Sequence variants of a minibinder against an SCP2 domain-containing protein

Target, an SCP2 domain-containing protein from Alphaproteobacteria: MTAARHAYASPGWCDAMRAILTALVDRHRHDFPDADFRMCEVVTAVPPDGGTVVLAARITGESVEFFDTEIDADVVVRGDHDAMLPAARLNRRRATPEENAAQAVHAMAMAKAGRVSMQGDMGKAPKPLLRVLAEMHDQLADITL

Starting binder, 82 residues: FESVFLFMKLFVKKEAYNKVFKAYEEFLRLKKEYGKEAADELMRQFAKKAFEILENYIDKEIAKVLVVNMYWDFVYDEEKEN

Co-folded model of the target and the binder:
């Protein structure tokens, strides 16, 4: 049995992201009952048309809510599709320290080139929520083309 | 924290690496002393200190990327402690 794989930031990928995050929040929200965390990712130059995709969510101890437009968020990540793809594709838990360090090198190069930027503070998310976000990332990485 | 310190050892000035590593050792000491309940706040303090050190040696946007990677390493390292 093989899981469906989706191009990064495609409609199918976005559907998968929303489903995965919803399921993880539903399962673990008792570990962060007081959370109110907003995150936003803006991916530009998305194939085939070069459009922009906004991936925004508000996560609380009650639920997760998704938005199609930028929101006032605790963390905002911006970048073009090709600059962000290597990170989106890497399962961090299974990667060696050397592979994760190599991704950090790439991310640094993209930031230096102005192709990726990060605003805000990951520390506003409690540790149980950070675990949910890490697991979401890894599950998505496994299905990202 | 192995991956982020491997990166810094190779690509960040030794002086900066040493200062961040010293702050990391203090974070570990305090976490051991004050336990699991304090770990989140201690991590935020370490992240702030690391950023303050790094922005004196490297571009601010690059320092932000390193600090984000420190949070990911924190999460995965904490998984191992149960």
């Amino acid at each position: 049995m093989t899981a469906a794989r989706h191009a990064y930031a495609s409609p199918g990928w976005c559907d998968a992201m929303r489903a995965i995050l919803t399921a993880l929040v539903d399962r673990h929200r008792h570990d962060f009952p007081d959370a109110d965390f907003r995150m936003c990712e803006v991916v530009t130059a998305v194939p085939p048309d070069g459009g922009t995709v906004v991936l925004a969510a508000r996560i609380t101890g009650e639920s997760v809510e998704f938005f199609d437009t930028e929101i006032d968020a605790d963390v905002v990540v911006r970048g073009d599709h090709d600059a962000m793809l290597p990170a989106a594709r890497l399962n961090r838990r299974r990667a060696t320290p050397e592979e994760n360090a190599a991704q950090a090198v790439h991310a640094m190069a993209m930031a230096k080139a102005g192709r990726v930027s990060m605003q805000g503070d990951m520390g506003k998310a409690p540790k149980p929520l950070l675990r949910v976000l890490a697991e979401m990332h890894d599950q998505l990485a496994d299905i990202t083309l | 924290f192995e991956s982020v310190f491997l990166f810094m050892k190779l690509f960040v000035k030794k002086e900066a690496y040493n200062k961040v590593f010293k702050a990391y050792e203090e974070f570990l000491r305090l976490k051991k002393e004050y336990g699991k309940e304090a770990a989140d706040e201690l991590m935020r303090q370490f992240a702030k200190k690391a950023f303050e050190i790094l922005e004196n040696y490297i571009d601010k946007e690059i320092a932000k990327v390193l600090v984000v990677n420190m949070y990911w390493d924190f999460v995965y390292d904490e998984e191992k402690e149960n």

The modelled site had two adjoining parts. Binder helix 1 lay along a target helix spanning P97 to M108. Binder helix 4, assisted by helix 3, covered the target's nonpolar M118, M122, L130, L133 and A134, which were bordered by the charged R92, R93, K127, R131 and D138. All structures and effects were computed, by comparing predicted interfaces, and none was measured. Each design introduced mutations into the best binder sequence so far, called the parent sequence.

The first design carried E79→W in helix 4, where the glutamate formed a salt bridge with target R93. The mutation left the binder no more or less sticky in the prediction. The tryptophan rested against target R93, R131, A134 and E135, so broader packing may have offset the lost charge pair.

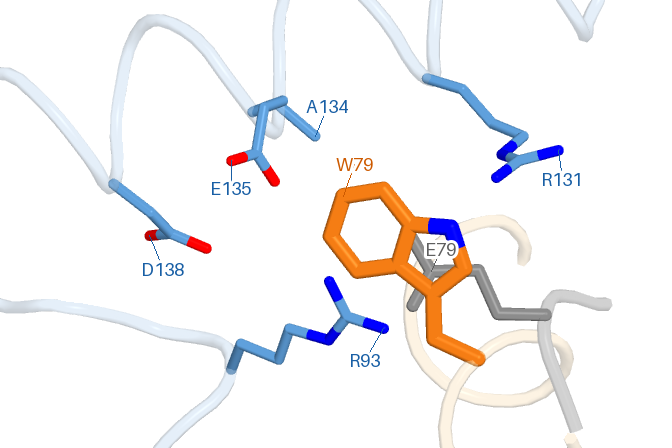
E79→W beside target R93, R131, A134 and E135, with the old side chain in gray, the new one in orange and target residues in blue. In every panel, a dashed line is a polar contact in that particular model; the text counts only contacts that most of the models share.

K64→R replaced a helix 4 lysine that only grazed target M118. The computed call was no difference. The arginine brushed target M118 and Q119, keeping the same charge and a similarly marginal contact.

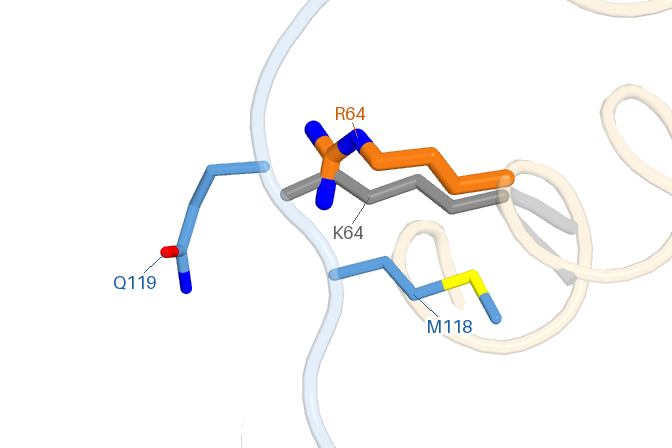
K64→R beside target M118 and Q119.

Y76→D replaced a helix 4 tyrosine that lay against target R92, R93 and A134 and hydrogen-bonded to D138. The model marked this as probably a worse binder. It could not place the design with confidence, so new contacts were unknown. Losing the ring and putting a negative charge near target D138 were both plausible causes.

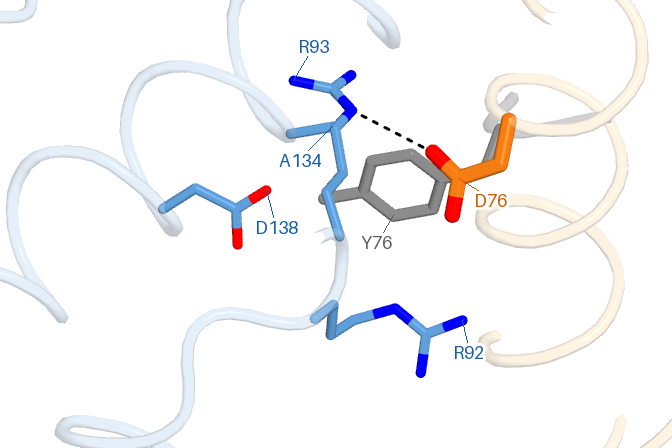
Y76→D with target R92, R93, A134 and D138.

R44→A + Y71→R altered a helix 3 arginine that hydrogen-bonded to the backbone of target G123 and a helix 4 tyrosine that touched target M122, G123 and L130. Were the binder to take on both, no real change in binding would be expected. A44 made no consistent contact, and R71 kept only target G123. Added packing of binder W72 on target L130 and binder Y76 on target D138 may have compensated.

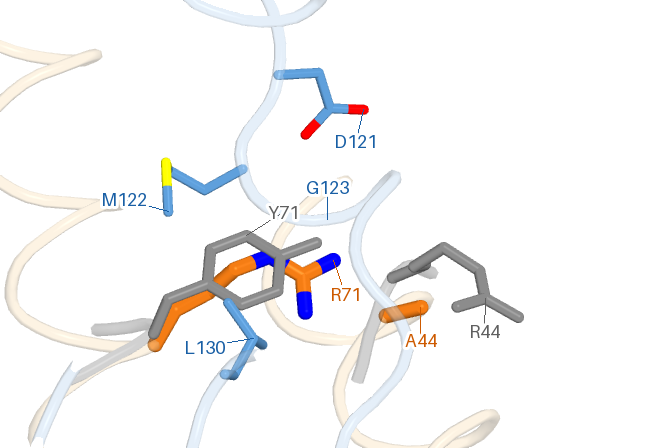
R44→A + Y71→R near target D121, M122, G123 and L130.

E2→N changed a helix 1 glutamate resting on target P97. The design was predicted to be on par with the parent sequence. The asparagine scarcely reached that proline, and binder S3, L6 and F7 also shed some packing, suggesting that these contacts contributed little.

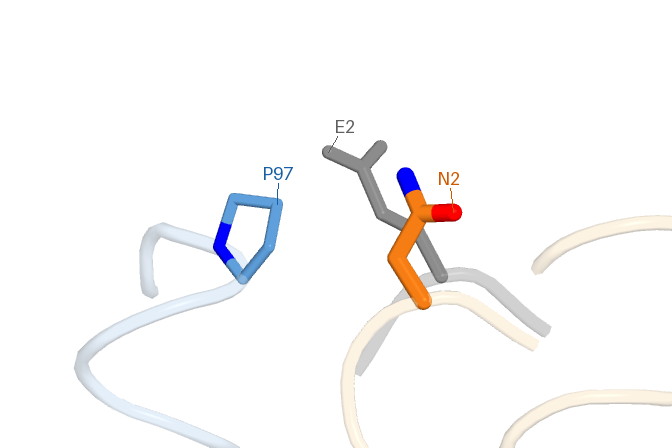
E2→N beside target P97.

V65→R + F74→D changed two helix 4 residues, a valine that skimmed target A107 and A111 and a phenylalanine that leaned on target K127. Together they made the modelled binder far stickier, and this design became the parent sequence. D74 formed a salt bridge with target K127, while R65 reached loosely toward target V116, S117 and M118 as well. Binder E78 gained a salt bridge with target R131, and binder V68 and W72 added packing, although Y76 lost its hydrogen bond. An acid probably suited this basic edge of the site, but neither mutation was tested alone.

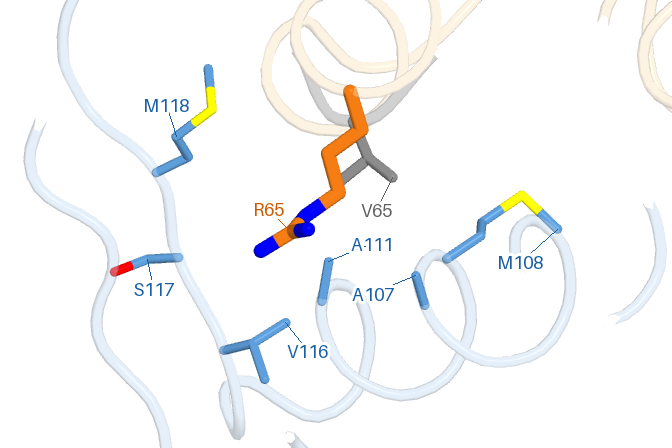
V65→R with target A107, M108, A111, V116, S117 and M118.

D40→L removed a helix 3 aspartate that formed a salt bridge with target K127. The call on predicted binding was worse. The leucine lay against target P126 and K127, but nonpolar contact apparently could not replace the charge pair.

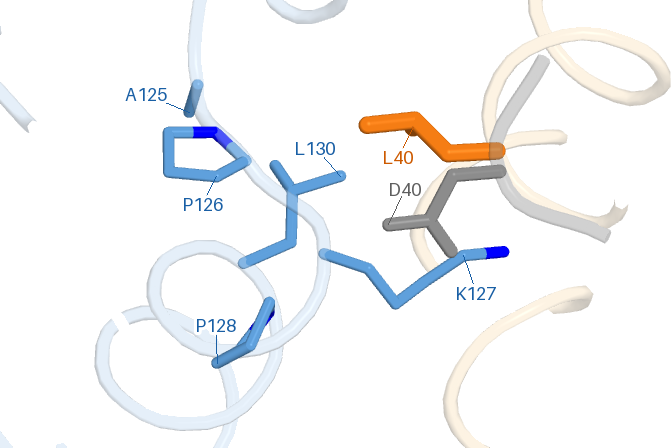
D40→L near target P126, K127 and P128.

F7→A trimmed a helix 1 phenylalanine that covered target A104, V105 and M108. The prediction indicated a better binder, which became the parent sequence. The alanine sat against target A101, binder L10 replaced F11 against target V105, and binder Y76 regained its hydrogen bond to target D138. The smaller side chain may have let the two helices settle together more comfortably.

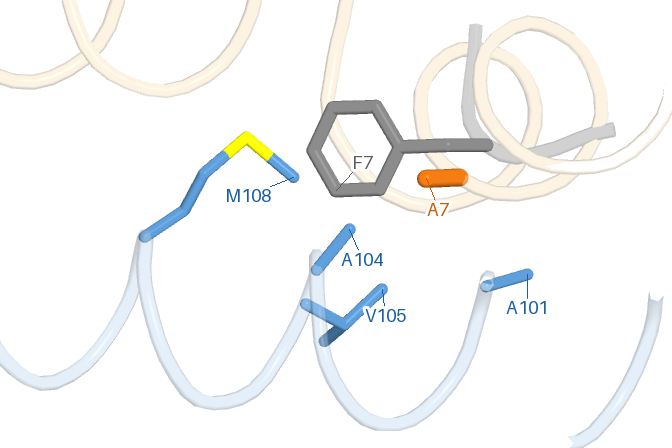
F7→A facing target A101, A104, V105 and M108.

E78→D shortened a helix 4 glutamate that formed salt bridges with target K127 and R131. Taking on this mutation was expected to leave binding about the same. The aspartate paired only with target K127, which suggested that the bridge to R131 was dispensable.

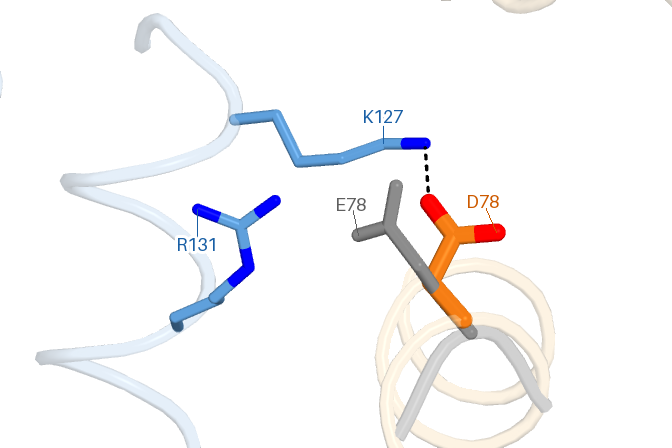
E78→D with target K127 and R131.

N69→I replaced a helix 4 asparagine in faint contact with target A104. Predicted binding was level with that of the parent sequence. The isoleucine packed against that alanine, and binder R65 and V68 gained contacts. However, binder K64 lost a hydrogen bond to the backbone of target M118 and binder Y71 left target L130, so gains and losses may have cancelled.

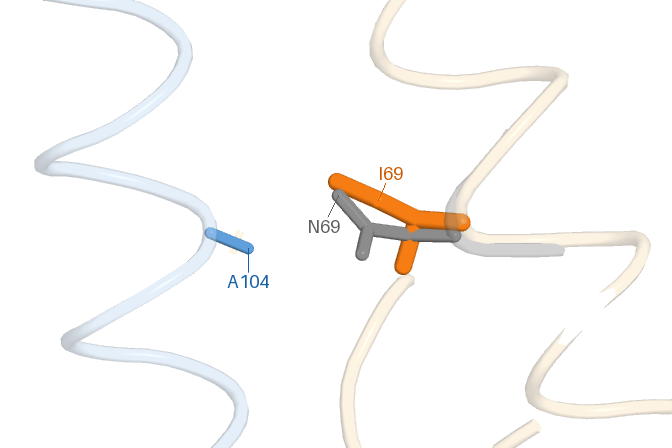
N69→I beside target A104.

Y76→W put a larger ring in place of the tyrosine that contacted target R92, R93, A134 and D138. The binder was computed to be about as sticky as before. The tryptophan retained only packing against target R93. Set beside the aspartate result, this suggested that aromatic bulk mattered more here than the hydrogen bond.

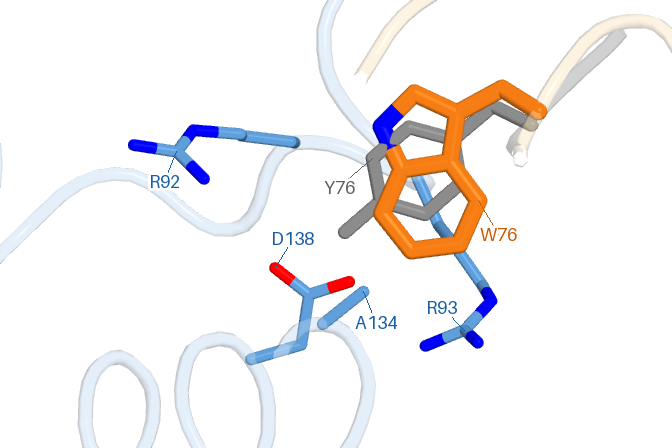
Y76→W with target R92, R93, A134 and D138.

E78→Y removed the charge that paired with target K127 and R131. The model's call was no difference. The tyrosine lay along target K127, while binder E79 picked up a salt bridge with target R131 and binder D40 hydrogen-bonded to the backbone of target K127. These other acids probably covered the loss.

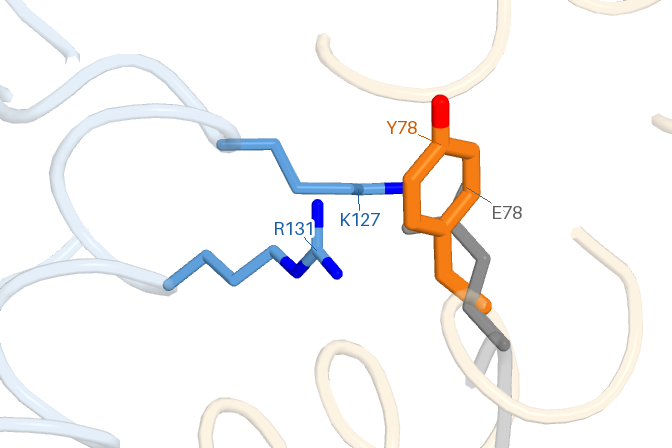
E78→Y with target K127 and R131.

N69→L returned to the asparagine that grazed target A104. By the prediction, this was probably a neutral change. The leucine also made only faint contact there, and neither nonpolar replacement appeared to offer a net benefit.

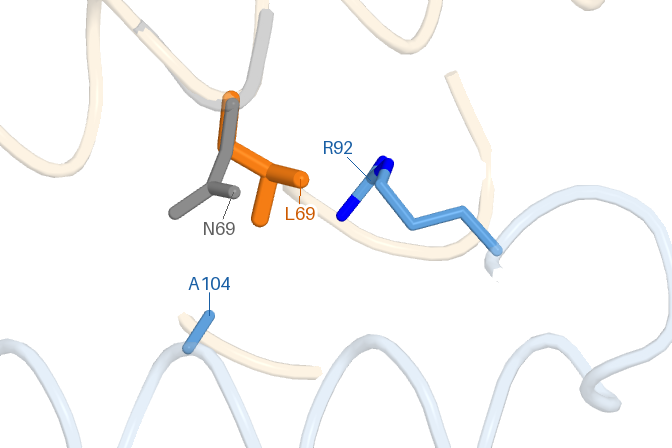
N69→L near target R92 and A104.

Y71→H placed a smaller, more polar ring where tyrosine met target M122, G123 and L130. Were the binder to adopt it, the predicted result would be a large loss of binding. No reliable bound arrangement emerged. Because arginine had been tolerated here alongside R44→A, side-chain reach may have mattered more than aromaticity.

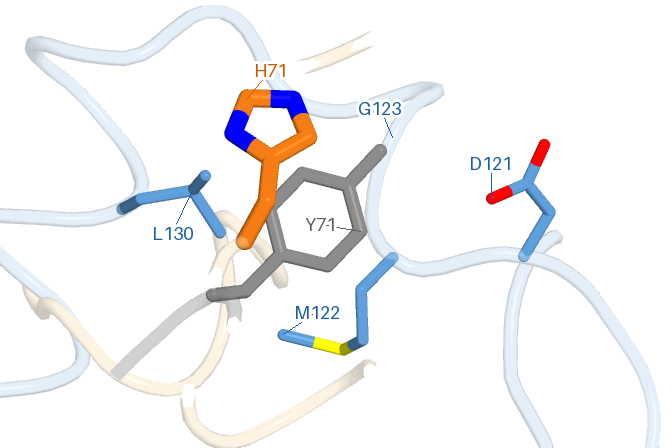
Y71→H laid onto the parent sequence's pose, with target D121, M122, G123 and L130.

I62→Q changed a helix 4 isoleucine resting against target M108 and K112. The model rated it as likely a better binder than the parent sequence, and it was carried forward. The glutamine touched the same residues, while binder L6 and Y71 lost some packing, so the contacts did not explain the gain. A flexible polar side chain may have been better suited beside the target lysine.

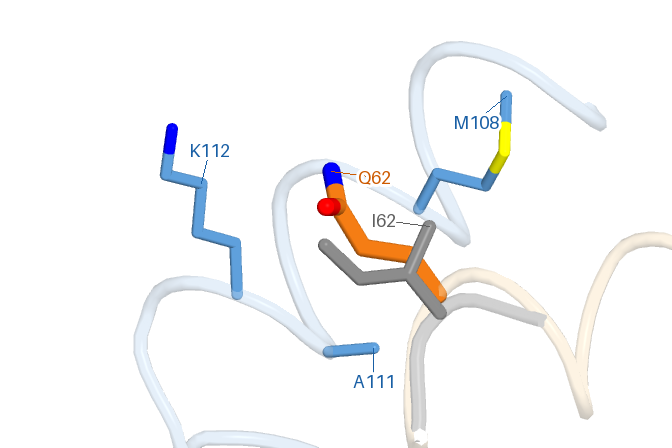
I62→Q with target M108, A111 and K112.

S3→I enlarged a helix 1 serine that touched target P97, N100 and A101. This rendered the modelled binder neither more nor less sticky. The isoleucine kept only target N100. Binder N69 gained a hydrogen bond to target R92 as binder Y76 lost its own to target D138, possibly an even trade.

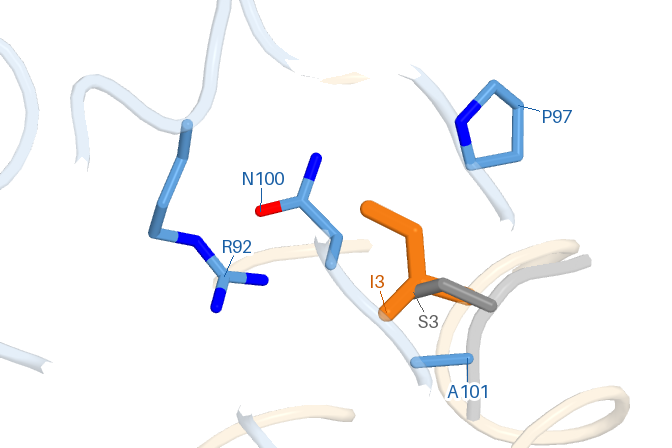
S3→I with target R92, P97, N100 and A101.

F11→T replaced a helix 1 phenylalanine that, in this parent sequence, lay against target V105 and M108. The computed call was better, and the design became the parent sequence. The threonine kept both partners, binder Y71 returned to target L130, and binder D40 gained a hydrogen bond to the backbone of target K127. As at position 7, less bulk may have eased the seating of the whole binder.

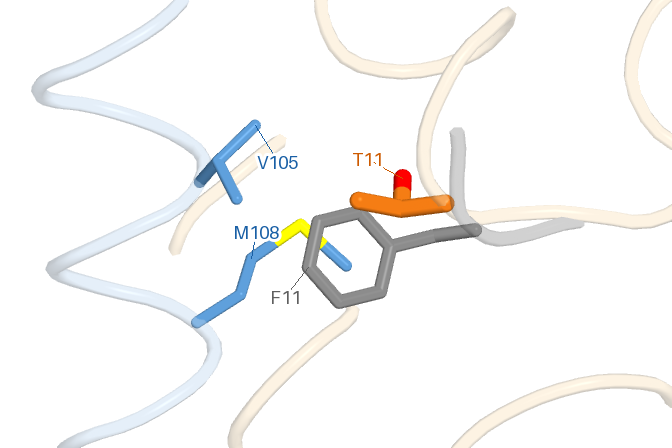
F11→T facing target V105 and M108.

Y76→K substituted lysine for the tyrosine that packed against target R92, R93 and A134 and hydrogen-bonded to D138. The prediction pointed to a far worse binder, with no dependable placement on the target. Since both charges had fared poorly here and tryptophan had not, loss of the ring was the simplest inference. Repulsion from the target arginines may have added to it.

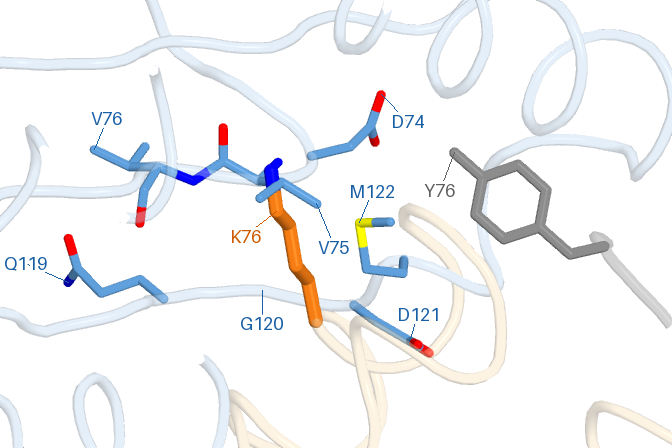
Y76→K laid onto the parent sequence's pose, with the target's D74, V75, V76 and Q119 to M122.

E2→M + Y76→K combined the same tyrosine replacement with removal of the helix 1 glutamate that touched target P97 and sat near the like-charged target E98. The design was predicted to bind far more poorly than the parent sequence, and its position on the target was again uncertain. Y76→K alone had caused a large drop, and any relief of repulsion at position 2 evidently did not overcome it.

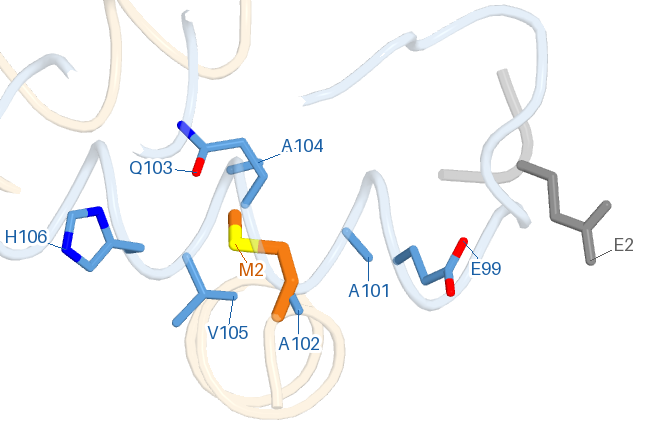
E2→M laid onto the parent sequence's pose, with target E99 and A101 to H106.

The best design overall carried F7→A + F11→T + I62→Q + V65→R + F74→D. Its interface was modelled with confidence, and it was predicted to bind far better than the starting binder.

Final binder: FESVFLAMKLTVKKEAYNKVFKAYEEFLRLKKEYGKEAADELMRQFAKKAFEILENYIDKEQAKRLVVNMYWDDVYDEEKEN

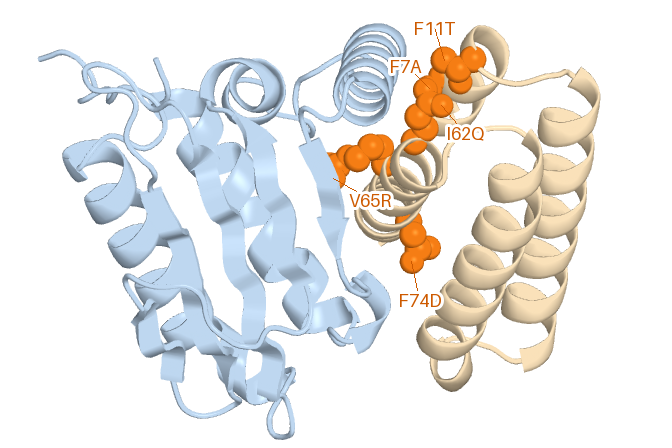
The whole final complex, with the target in pale blue, the binder in pale orange and side chains that differ from the start as orange spheres.

The predictions favored an interface carried by binder helix 4, with V68, Y71, W72 and V75 covering the nonpolar surface around target M118, M122 and L130, although only Y71 among these was varied. Position 71 appeared to need a long side chain and position 76 a large aromatic one, either tyrosine or tryptophan. Acids at binder positions 40 and 74 suited target K127, with the caveat that D74 was only introduced together with R65. Along the target helix from A101 to K112, the predictions favored small residues at binder positions 7 and 11 and glutamine at 62, which hydrogen-bonded to the backbone of target M108 in the final model. Binder positions 2, 3, 64, 69, 78 and 79 tolerated the single mutations tried. The changes to avoid, according to the predictions, were a charged residue at 76, histidine at 71 and leucine in place of the acid at 40.